Side-chain swaps in a minibinder against a LysR family regulator

The target is a LysR family transcriptional regulatory protein from Pseudomonadaceae.

Target sequence: MPAEHPLAARKSIRFEEVLDHEFVGPHLESSVHALLTREAEALGKPLKLRVRISSFDCMCRLVSAGMGLAVLPRSVARQYLRSHRLRMVTPDEPWARRSLLMVFRKYDAASPTLRTLIDHLCR

Starting binder sequence: NSLEVNQPEGAVDADGKPIPPQTHRFSFPPNKEPSKEQLREIFEAFAPWFGDRAEELREEFERELQ

In silico complex, binder last:
Amino acid sequence: MPAEHPLAARKSIRFEEVLDHEFVGPHLESSVHALLTREAEALGKPLKLRVRISSFDCMCRLVSAGMGLAVLPRSVARQYLRSHRLRMVTPDEPWARRSLLMVFRKYDAASPTLRTLIDHLCR
Amino acid sequence: NSLEVNQPEGAVDADGKPIPPQTHRFSFPPNKEPSKEQLREIFEAFAPWFGDRAEELREEFERELQ
């Protein structure tokens, strides 16, 4: 049985802990990206952005394929709460606790080759 | 739609080995699947992250791509 993602068992996580991991993010002009960048800078840690993609749906697919974690607005994340592949965790930060969720893949299983390269890149 | 895959300064692969910094950018029309050749290019953009497993994963990718 595959192990759970290291952070997926947490009920809440501080942003500083999350910065040790790679991110899947939206375009640079996204308000979420701007916020995360500002908060990472305030902590003196880099935002390790592995992948940027234009839609939240594709971001979630990349997360489920093991490319990193993502941060979504709660209103968007509602669509994915019942996912068998994703785990949602509340950020333990005043600037995010009520508005954002952190998204991880549920299990840290060996990713089949980027889930047939991101299901033909987010078909 | 667009995709950007980054190997930032100081990045390490799955084995902890340094990866050269590089950024790969791809664009596709919405609702149109990338060609198999483009999918291979995208795979190669991710491949540096996989370290020693890259060849194994490439073979799996090709099998699934048919």

All structures and binding effects described here are predicted by computation, and none is measured.

Mutant 1. What does L3->S, in the binder's first strand, do to the starting design? Result: Computed binding goes down sharply. L3 rests against the target's I53 and L121, whereas the serine mutant cannot be placed reliably on the target. Serine is small and polar, so it probably leaves those two nonpolar side chains without the cover that leucine gives them.

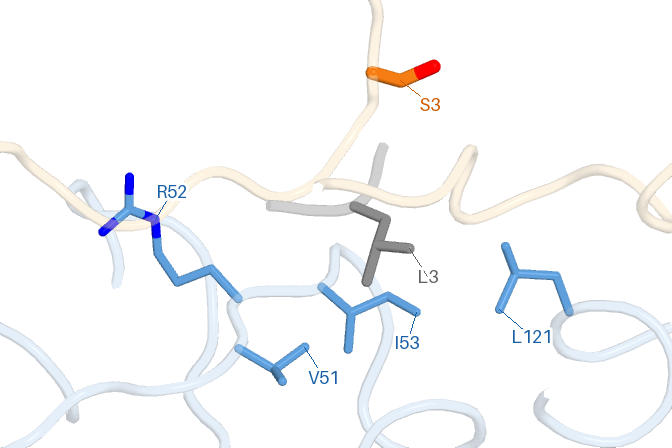
L3->S overlaid on the starting pose near target I53 and L121, with the old side chain gray, the new one orange and target residues blue. Throughout, dashed lines are the polar contacts of just the one model drawn; the description keeps to bonds found in a majority of the models.

Mutant 2. How does the starting design respond to L39->F in its first helix? Result: The swap sends computed binding down. L39 lies against the target's L117 and H120, and with phenylalanine the binding position becomes uncertain. Both side chains are hydrophobic, which suggests that the trouble is the size or shape of the ring.

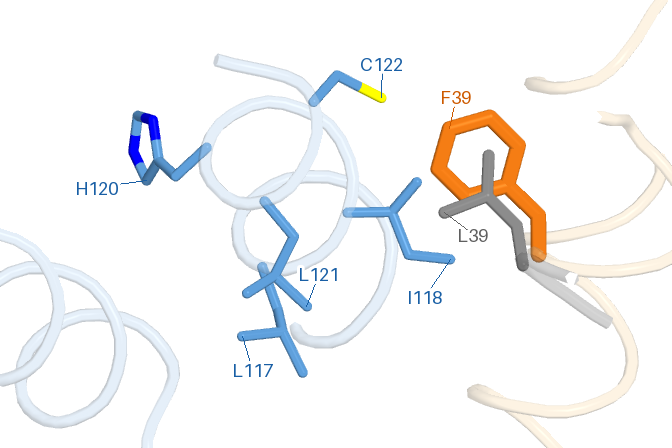
L39->F beside target L117, H120 and L121.

Mutant 3. What happens when F46->R in the first helix is paired with F61->M in the second? Result: Computed binding falls a long way, and no dependable complex is predicted. In the starting design, F46 touches the target's V51, M67 and L117, and F61 also meets L117. Putting a charged arginine into this oily patch is a plausible cost, though this mutant alone cannot separate the two swaps.

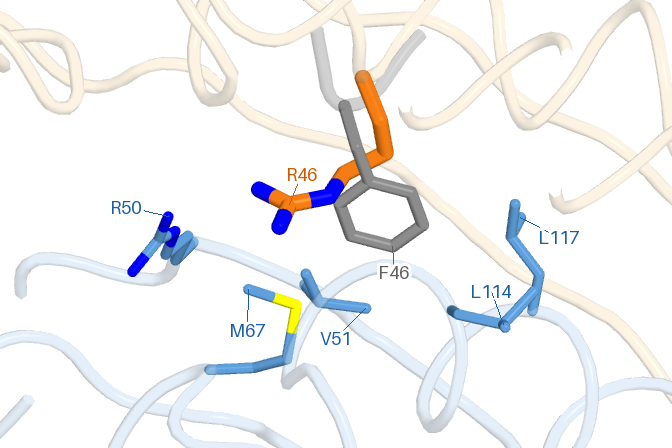
F46->R near target V51, M67 and L117.

Mutant 4. What does F61->M do on its own? Result: Computed binding stays about level, and the starting design is kept. Methionine gives up the ring's contact with target L117 for contacts with L114 and I118, while binder E60 gains a salt bridge to target R115. A flexible hydrophobic residue thus seems acceptable here, which points to F46->R as the main cause of the drop in mutant 3.

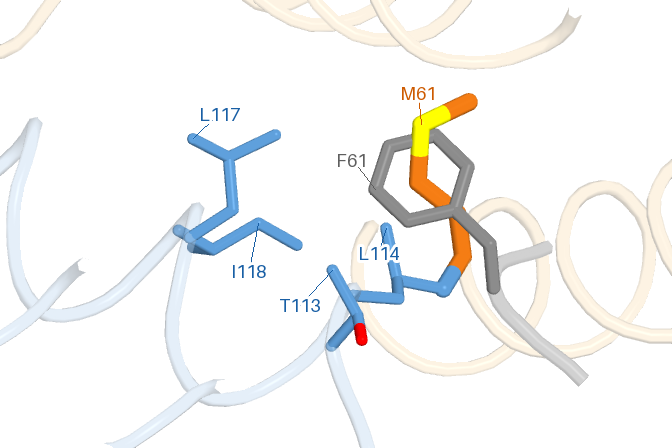
F61->M with target L114, L117 and I118.

Mutant 5. How does the binder fare with N6->W in the first strand, E33->W in a loop, and L39->E and L57->N in the helices? Result: Computed binding goes far down, with no trustworthy pose. Originally, N6 hydrogen-bonds to the target backbone at L49 and R50, E33 forms a salt bridge with target R123, L39 covers target L117 and H120, and L57 grazes target T113. Losing the charge pair or placing glutamate beside a leucine could each hurt, but no single swap can be blamed.

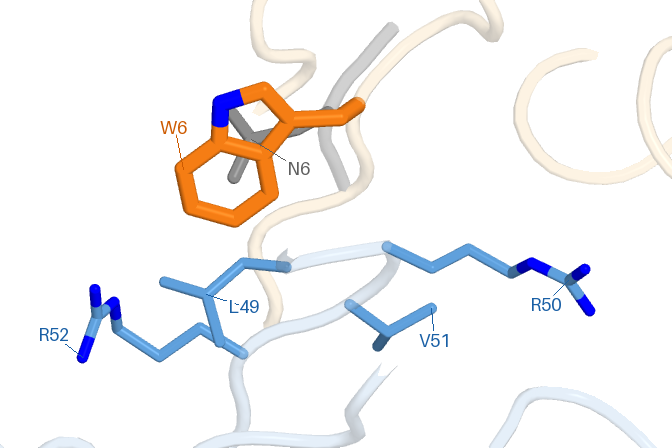
N6->W alongside target L49, R50, V51 and R52.

Mutant 6. What follows from E64->D and L65->Q, near the end of the second helix? Result: Computed binding drops. E64 makes a hydrogen bond to target T116 and L65 just brushes target H120, but the mutant's placement is too uncertain for its contacts to be read. The shorter aspartate may fail to reach the threonine, although the glutamine could also contribute.

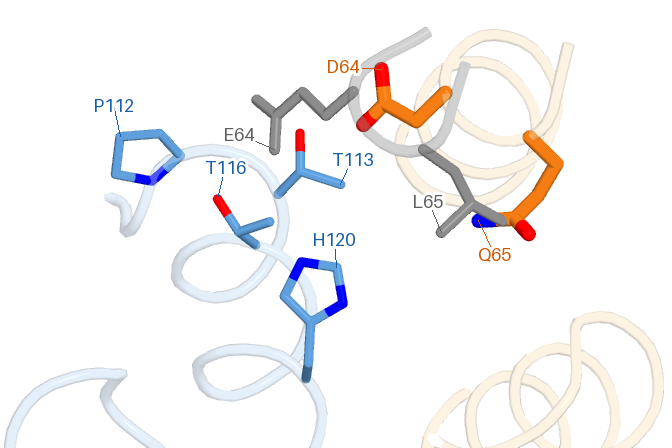
E64->D and L65->Q near target T116 and H120.

Mutant 7. Which way does computed binding move with N1->Q and S2->N, at the start of the first strand? Result: It goes up, and this mutant becomes the best design so far. Position 1 exchanges a hydrogen bond to target S54 for packing against target I53. N2 keeps the backbone pairing with S54 and adds another hydrogen bond to it, while binder P34 loses contact with target L121. A better-secured strand end may explain the gain, with credit going to the pair.

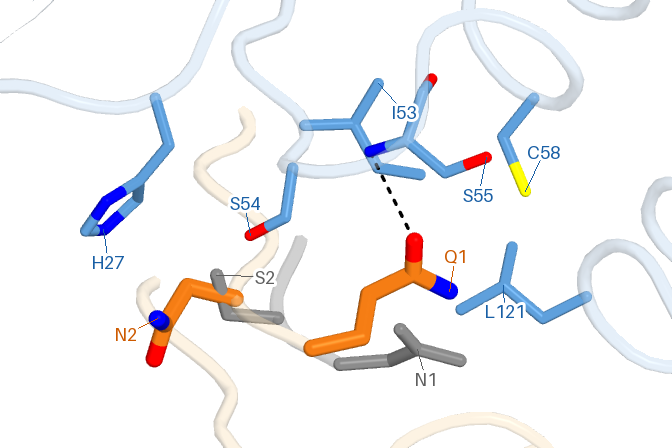
N1->Q and S2->N with target H27, I53, S54 and S55.

Mutant 8. With Q1 and N2 carried forward, what do F50->Y in the first helix and L65->Y in the second do? Result: Together they bring computed binding down. Y65 gains a hydrogen bond to target H120, but Y50 touches only target L114, where F50 also reaches T113. Binder F61 also comes away from target L117. The new polar contact apparently fails to make up for the lost packing.

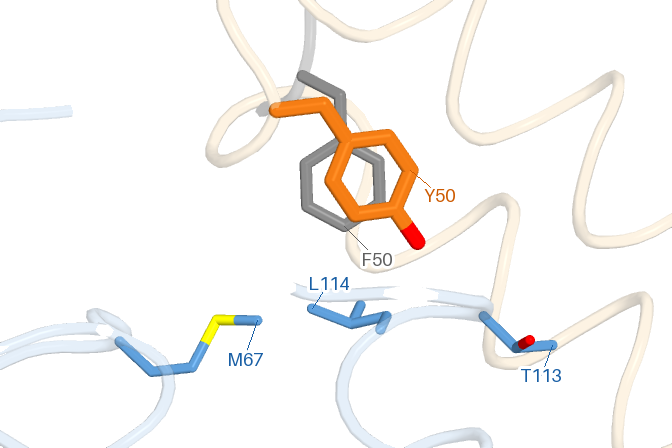
F50->Y beside target M67, T113 and L114.

Mutant 9. What is the effect of L3->K in the first strand together with E64->H in the second helix? Result: Computed binding drops steeply, and the binder has no settled position. In the best design so far, L3 sits against target I53 and L121, while E64 only skims target T116. A charge at the nonpolar site is the likelier culprit, in line with mutant 1, but the histidine is not tested separately.

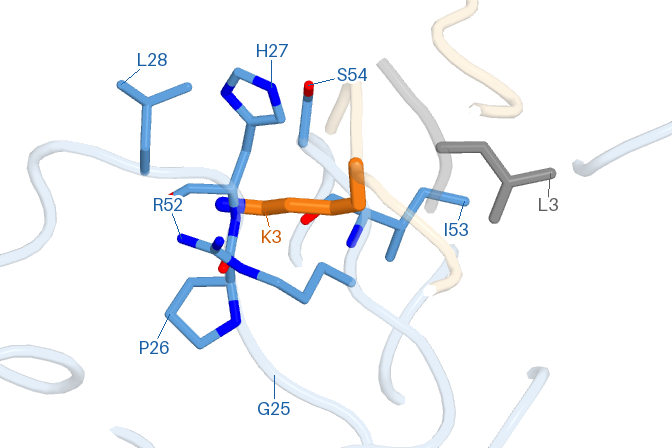
L3->K overlaid on the earlier design's pose, with target H27, R52, I53 and S54.

Mutant 10. Suppose N2->S restores the original serine while W49->Y changes the first helix: what happens? Result: Computed binding goes down. S2 retains the backbone pairing with target S54 but lacks the extra hydrogen bond seen with asparagine. Y49 leans on target R50, as tryptophan does. Either the missing bond or the smaller aromatic surface could account for the decline.

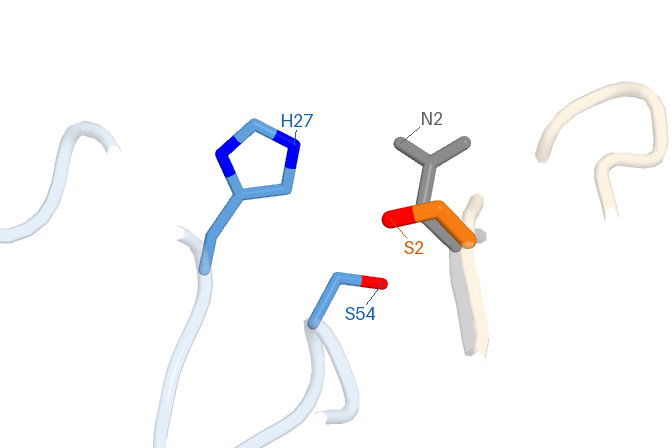
N2->S next to target H27 and S54.

Mutant 11. How does the single swap L3->E compare with the best design so far? Result: There is a large fall in computed binding. The leucine's packing with target I53 and L121 gives way to an unreliable pose. Serine, lysine and glutamate here all accompany large losses, so the common problem is probably the removal of hydrophobic bulk, whatever the replacement's charge.

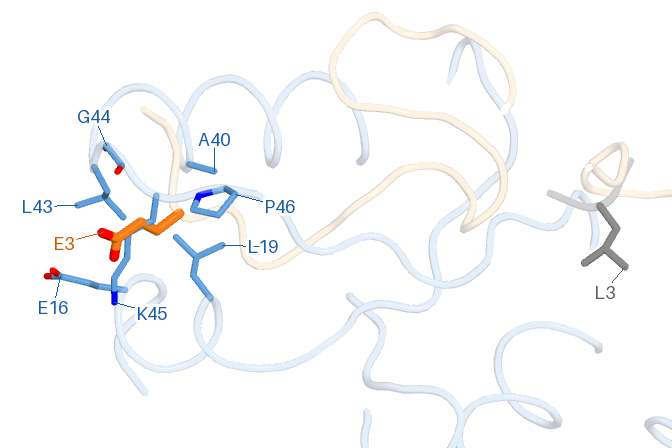
L3->E overlaid on the earlier design's pose, with target E16, L19, L43 and K45.

Mutant 12. What comes of lengthening a strand residue with N6->Q and shortening a loop residue with E33->D? Result: Computed binding moves down. Q6 keeps the backbone pairing with target R50 and packs against it, but loses the hydrogen bond to the L49 backbone. D33 hardly reaches target R123, giving up the salt bridge and the packing with R123 and H120. New hydrogen bonds from binder Q1 and E4 to target S54 and H27 do not compensate, suggesting that side-chain length matters at one or both swapped sites.

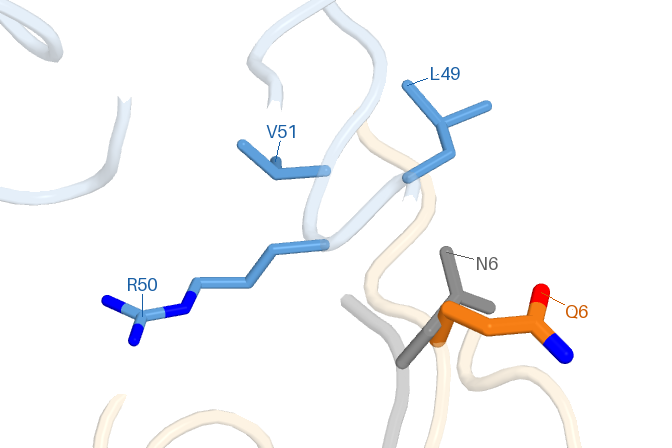
N6->Q beside target L49, R50 and V51.

Mutant 13. What does F46->L do in the first helix? Result: It takes computed binding down. Phenylalanine spans the target's V51, M67 and L117, while leucine holds only M67. Binder Q1 and E4 gain hydrogen bonds to target S54 and H27, without offsetting the loss. Leucine has suitable nonpolar chemistry but appears too small to bridge the patch.

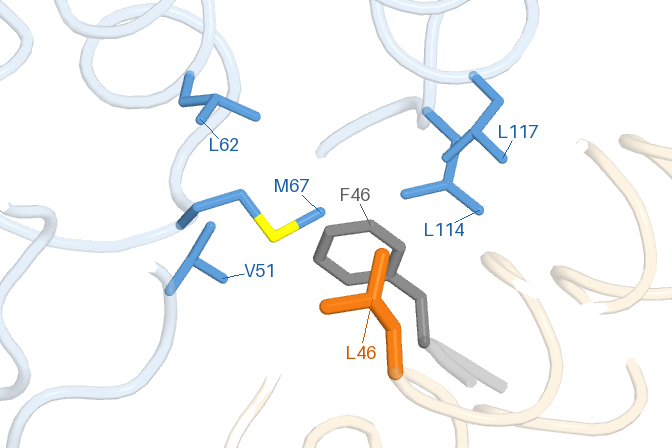
F46->L among target V51, M67 and L117.

Mutant 14. How do F46->E and F50->M, a turn apart in the first helix, affect the design? Result: Computed binding plunges, and the complex cannot be modelled with confidence. The swaps remove two rings, F46 from target V51, M67 and L117, and F50 from target T113 and L114. Burying a carboxylate is generally costly, so glutamate may fail much as arginine does, though the methionine's share is unknown.

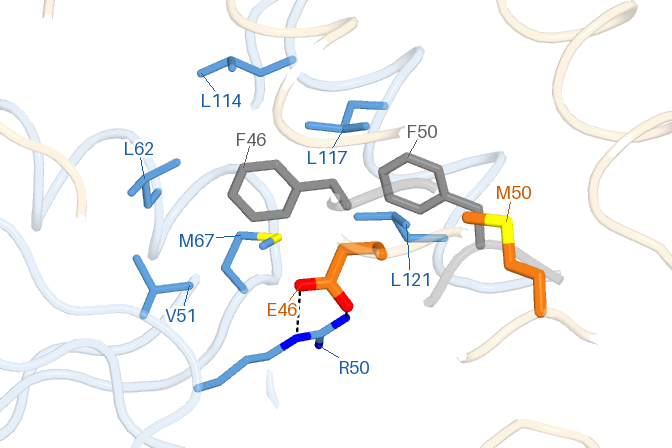
F46->E and F50->M with target V51, M67, L114 and L117.

Mutant 15. What happens with L39->Y, also in the first helix? Result: Computed binding goes down by a wide margin. Leucine fits against target L117 and H120, whereas the tyrosine mutant has no well-defined pose. Both aromatic replacements at this position lose ground, which suggests limited room for a ring. Tyrosine's hydroxyl may add a further penalty if it is buried without a partner.

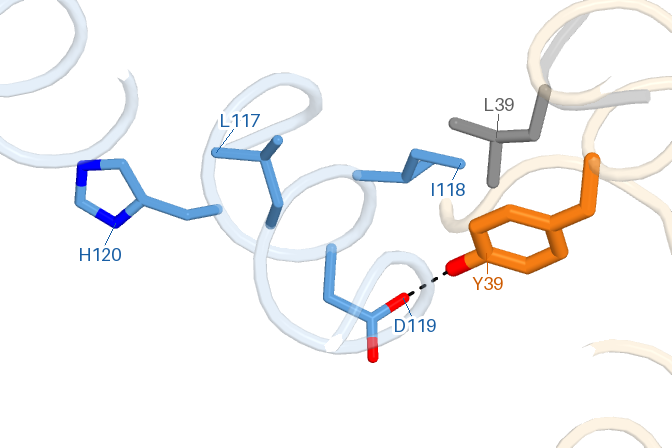
L39->Y near target L117 and H120.

Mutant 16. What if W49->Y is combined with N2->G in the first strand? Result: Computed binding declines. G2 makes only glancing contact with target R52, I53 and S54, losing the hydrogen bonds to S54, and binder Q1 slips off I53. Y49 still lies against target R50. Glycine's flexibility may loosen the strand end, but W49->Y is never tested alone and could contribute both here and in mutant 10.

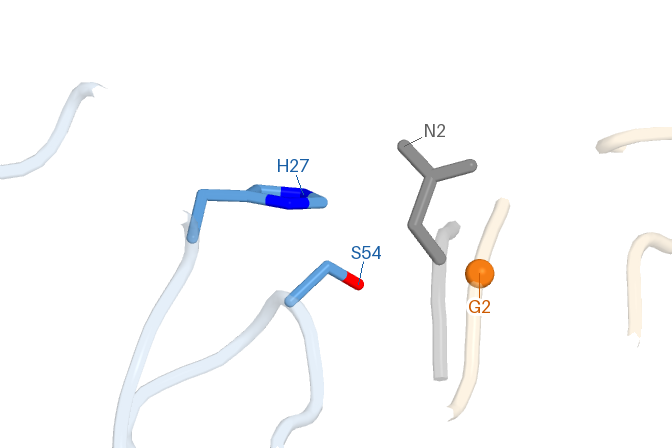
N2->G beside target H27 and S54.

Mutant 17. How does P8->Y, in the loop after the first strand, change things? Result: Computed binding rises, making this the best design so far. Proline has no consistent contact with the target. Tyrosine hydrogen-bonds to target E22 and packs against E22 and K48. The swap appears to extend the interface, with a ring suited to the carbon stems of these charged side chains and a hydroxyl suited to a polar partner.

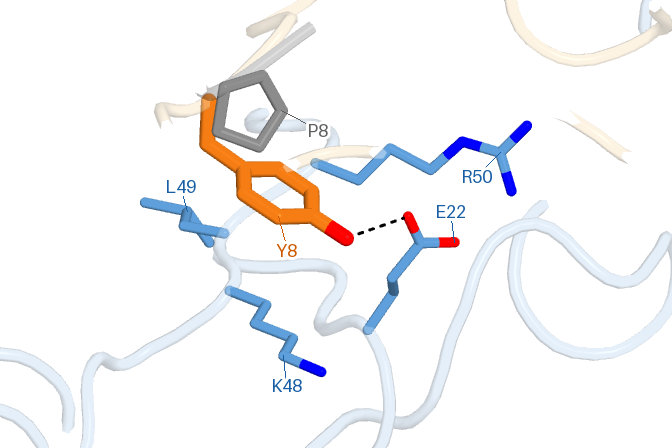
P8->Y with target E22, K48, L49 and R50.

Mutant 18. With Y8 carried forward, what is the effect of H24->N in the second strand, N31->G in a loop, and L57->E and E64->L in the second helix? Result: Computed binding goes up, and all four swaps join the best design so far. E57 hydrogen-bonds to target T113, where L57 has no stable contact. Position 64 trades its hydrogen bond and packing with target T116 for nonpolar contact with P112, and binder Y8 now also touches target R50. Positions 24 and 31 make no lasting target contact before or after, so the helix swaps offer the more visible explanation, though none is isolated.

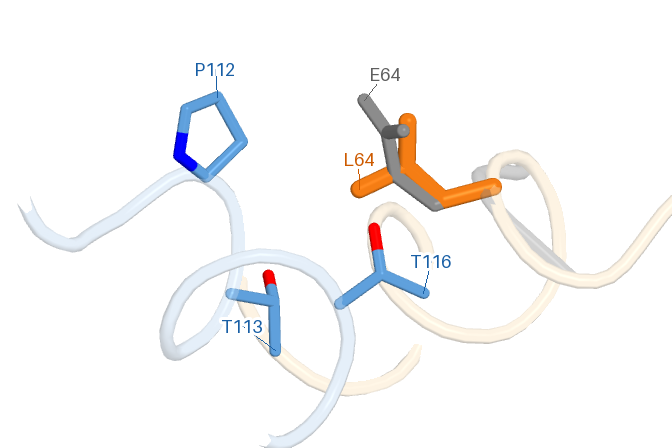
E64->L near target P112, T113 and T116.

Mutant 19. What results from E4->Y and N6->R in the first strand, F28->D in the second strand and F43->A in the first helix? Result: Computed binding falls heavily, leaving no credible pose. Before the swaps, E4 pairs with the backbone of target R52, N6 bonds to target L49 and R50, F28 covers target L121 and F43 meets target T113. Strand pairing and aromatic packing may both suffer, and their shares cannot be separated.

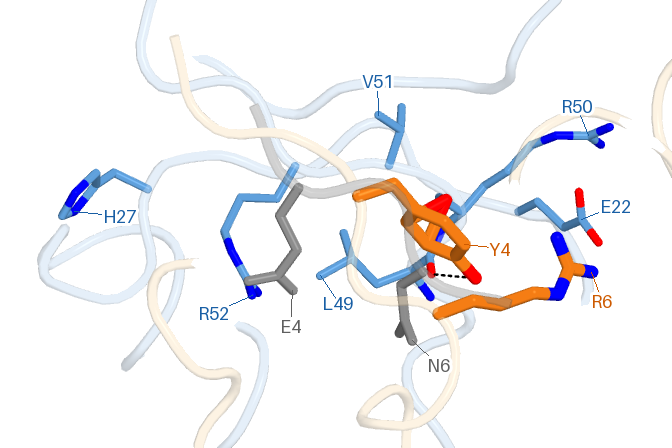
E4->Y and N6->R alongside target L49, R50, V51 and R52.

The best design overall is mutant 18, whose computed binding is far above that of the start and whose interface is predicted with confidence. It carries N1->Q, S2->N, P8->Y, H24->N, N31->G, L57->E and E64->L.

Final binder sequence: QNLEVNQYEGAVDADGKPIPPQTNRFSFPPGKEPSKEQLREIFEAFAPWFGDRAEEEREEFERLLQ

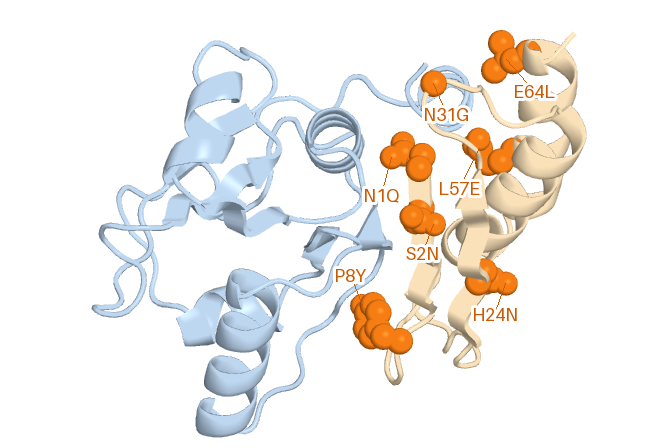
The whole final complex, with the target pale blue, the binder pale orange and side chains that differ from the start as orange spheres.

For this target, the predictions favor a binder strand whose positions 2, 4 and 6 pair with the target backbone at S54, R52 and R50. The best version begins with glutamine and asparagine and keeps asparagine at position 6, where it also reaches the backbone of target L49. Just beyond the strand, tyrosine at position 8 adds contacts with target E22, K48 and R50, and is the only gain traced to a single swap.

The predictions also favor close hydrophobic cover of target V51, I53, M67, L117 and L121. The clearest preferences in the binder are leucine at position 3, phenylalanine at 46 and leucine rather than an aromatic residue at 39. Binder F28, I42 and F43 add packing but are not tested individually, and position 61 accepts either phenylalanine or methionine. Around this core, on the weaker evidence of combined swaps, the favored binder has E33 reaching target R123, W49 against R50, E57 bonding to T113 and L64 against P112.

The changes to avoid, according to these predictions, are polar or charged residues at binder position 3, a charged or smaller side chain at 46, and rings at 39. Extra hydrogen bonds appear most useful when the hydrophobic core stays in place, since several mutants gain them while losing packing and still go down in computed binding.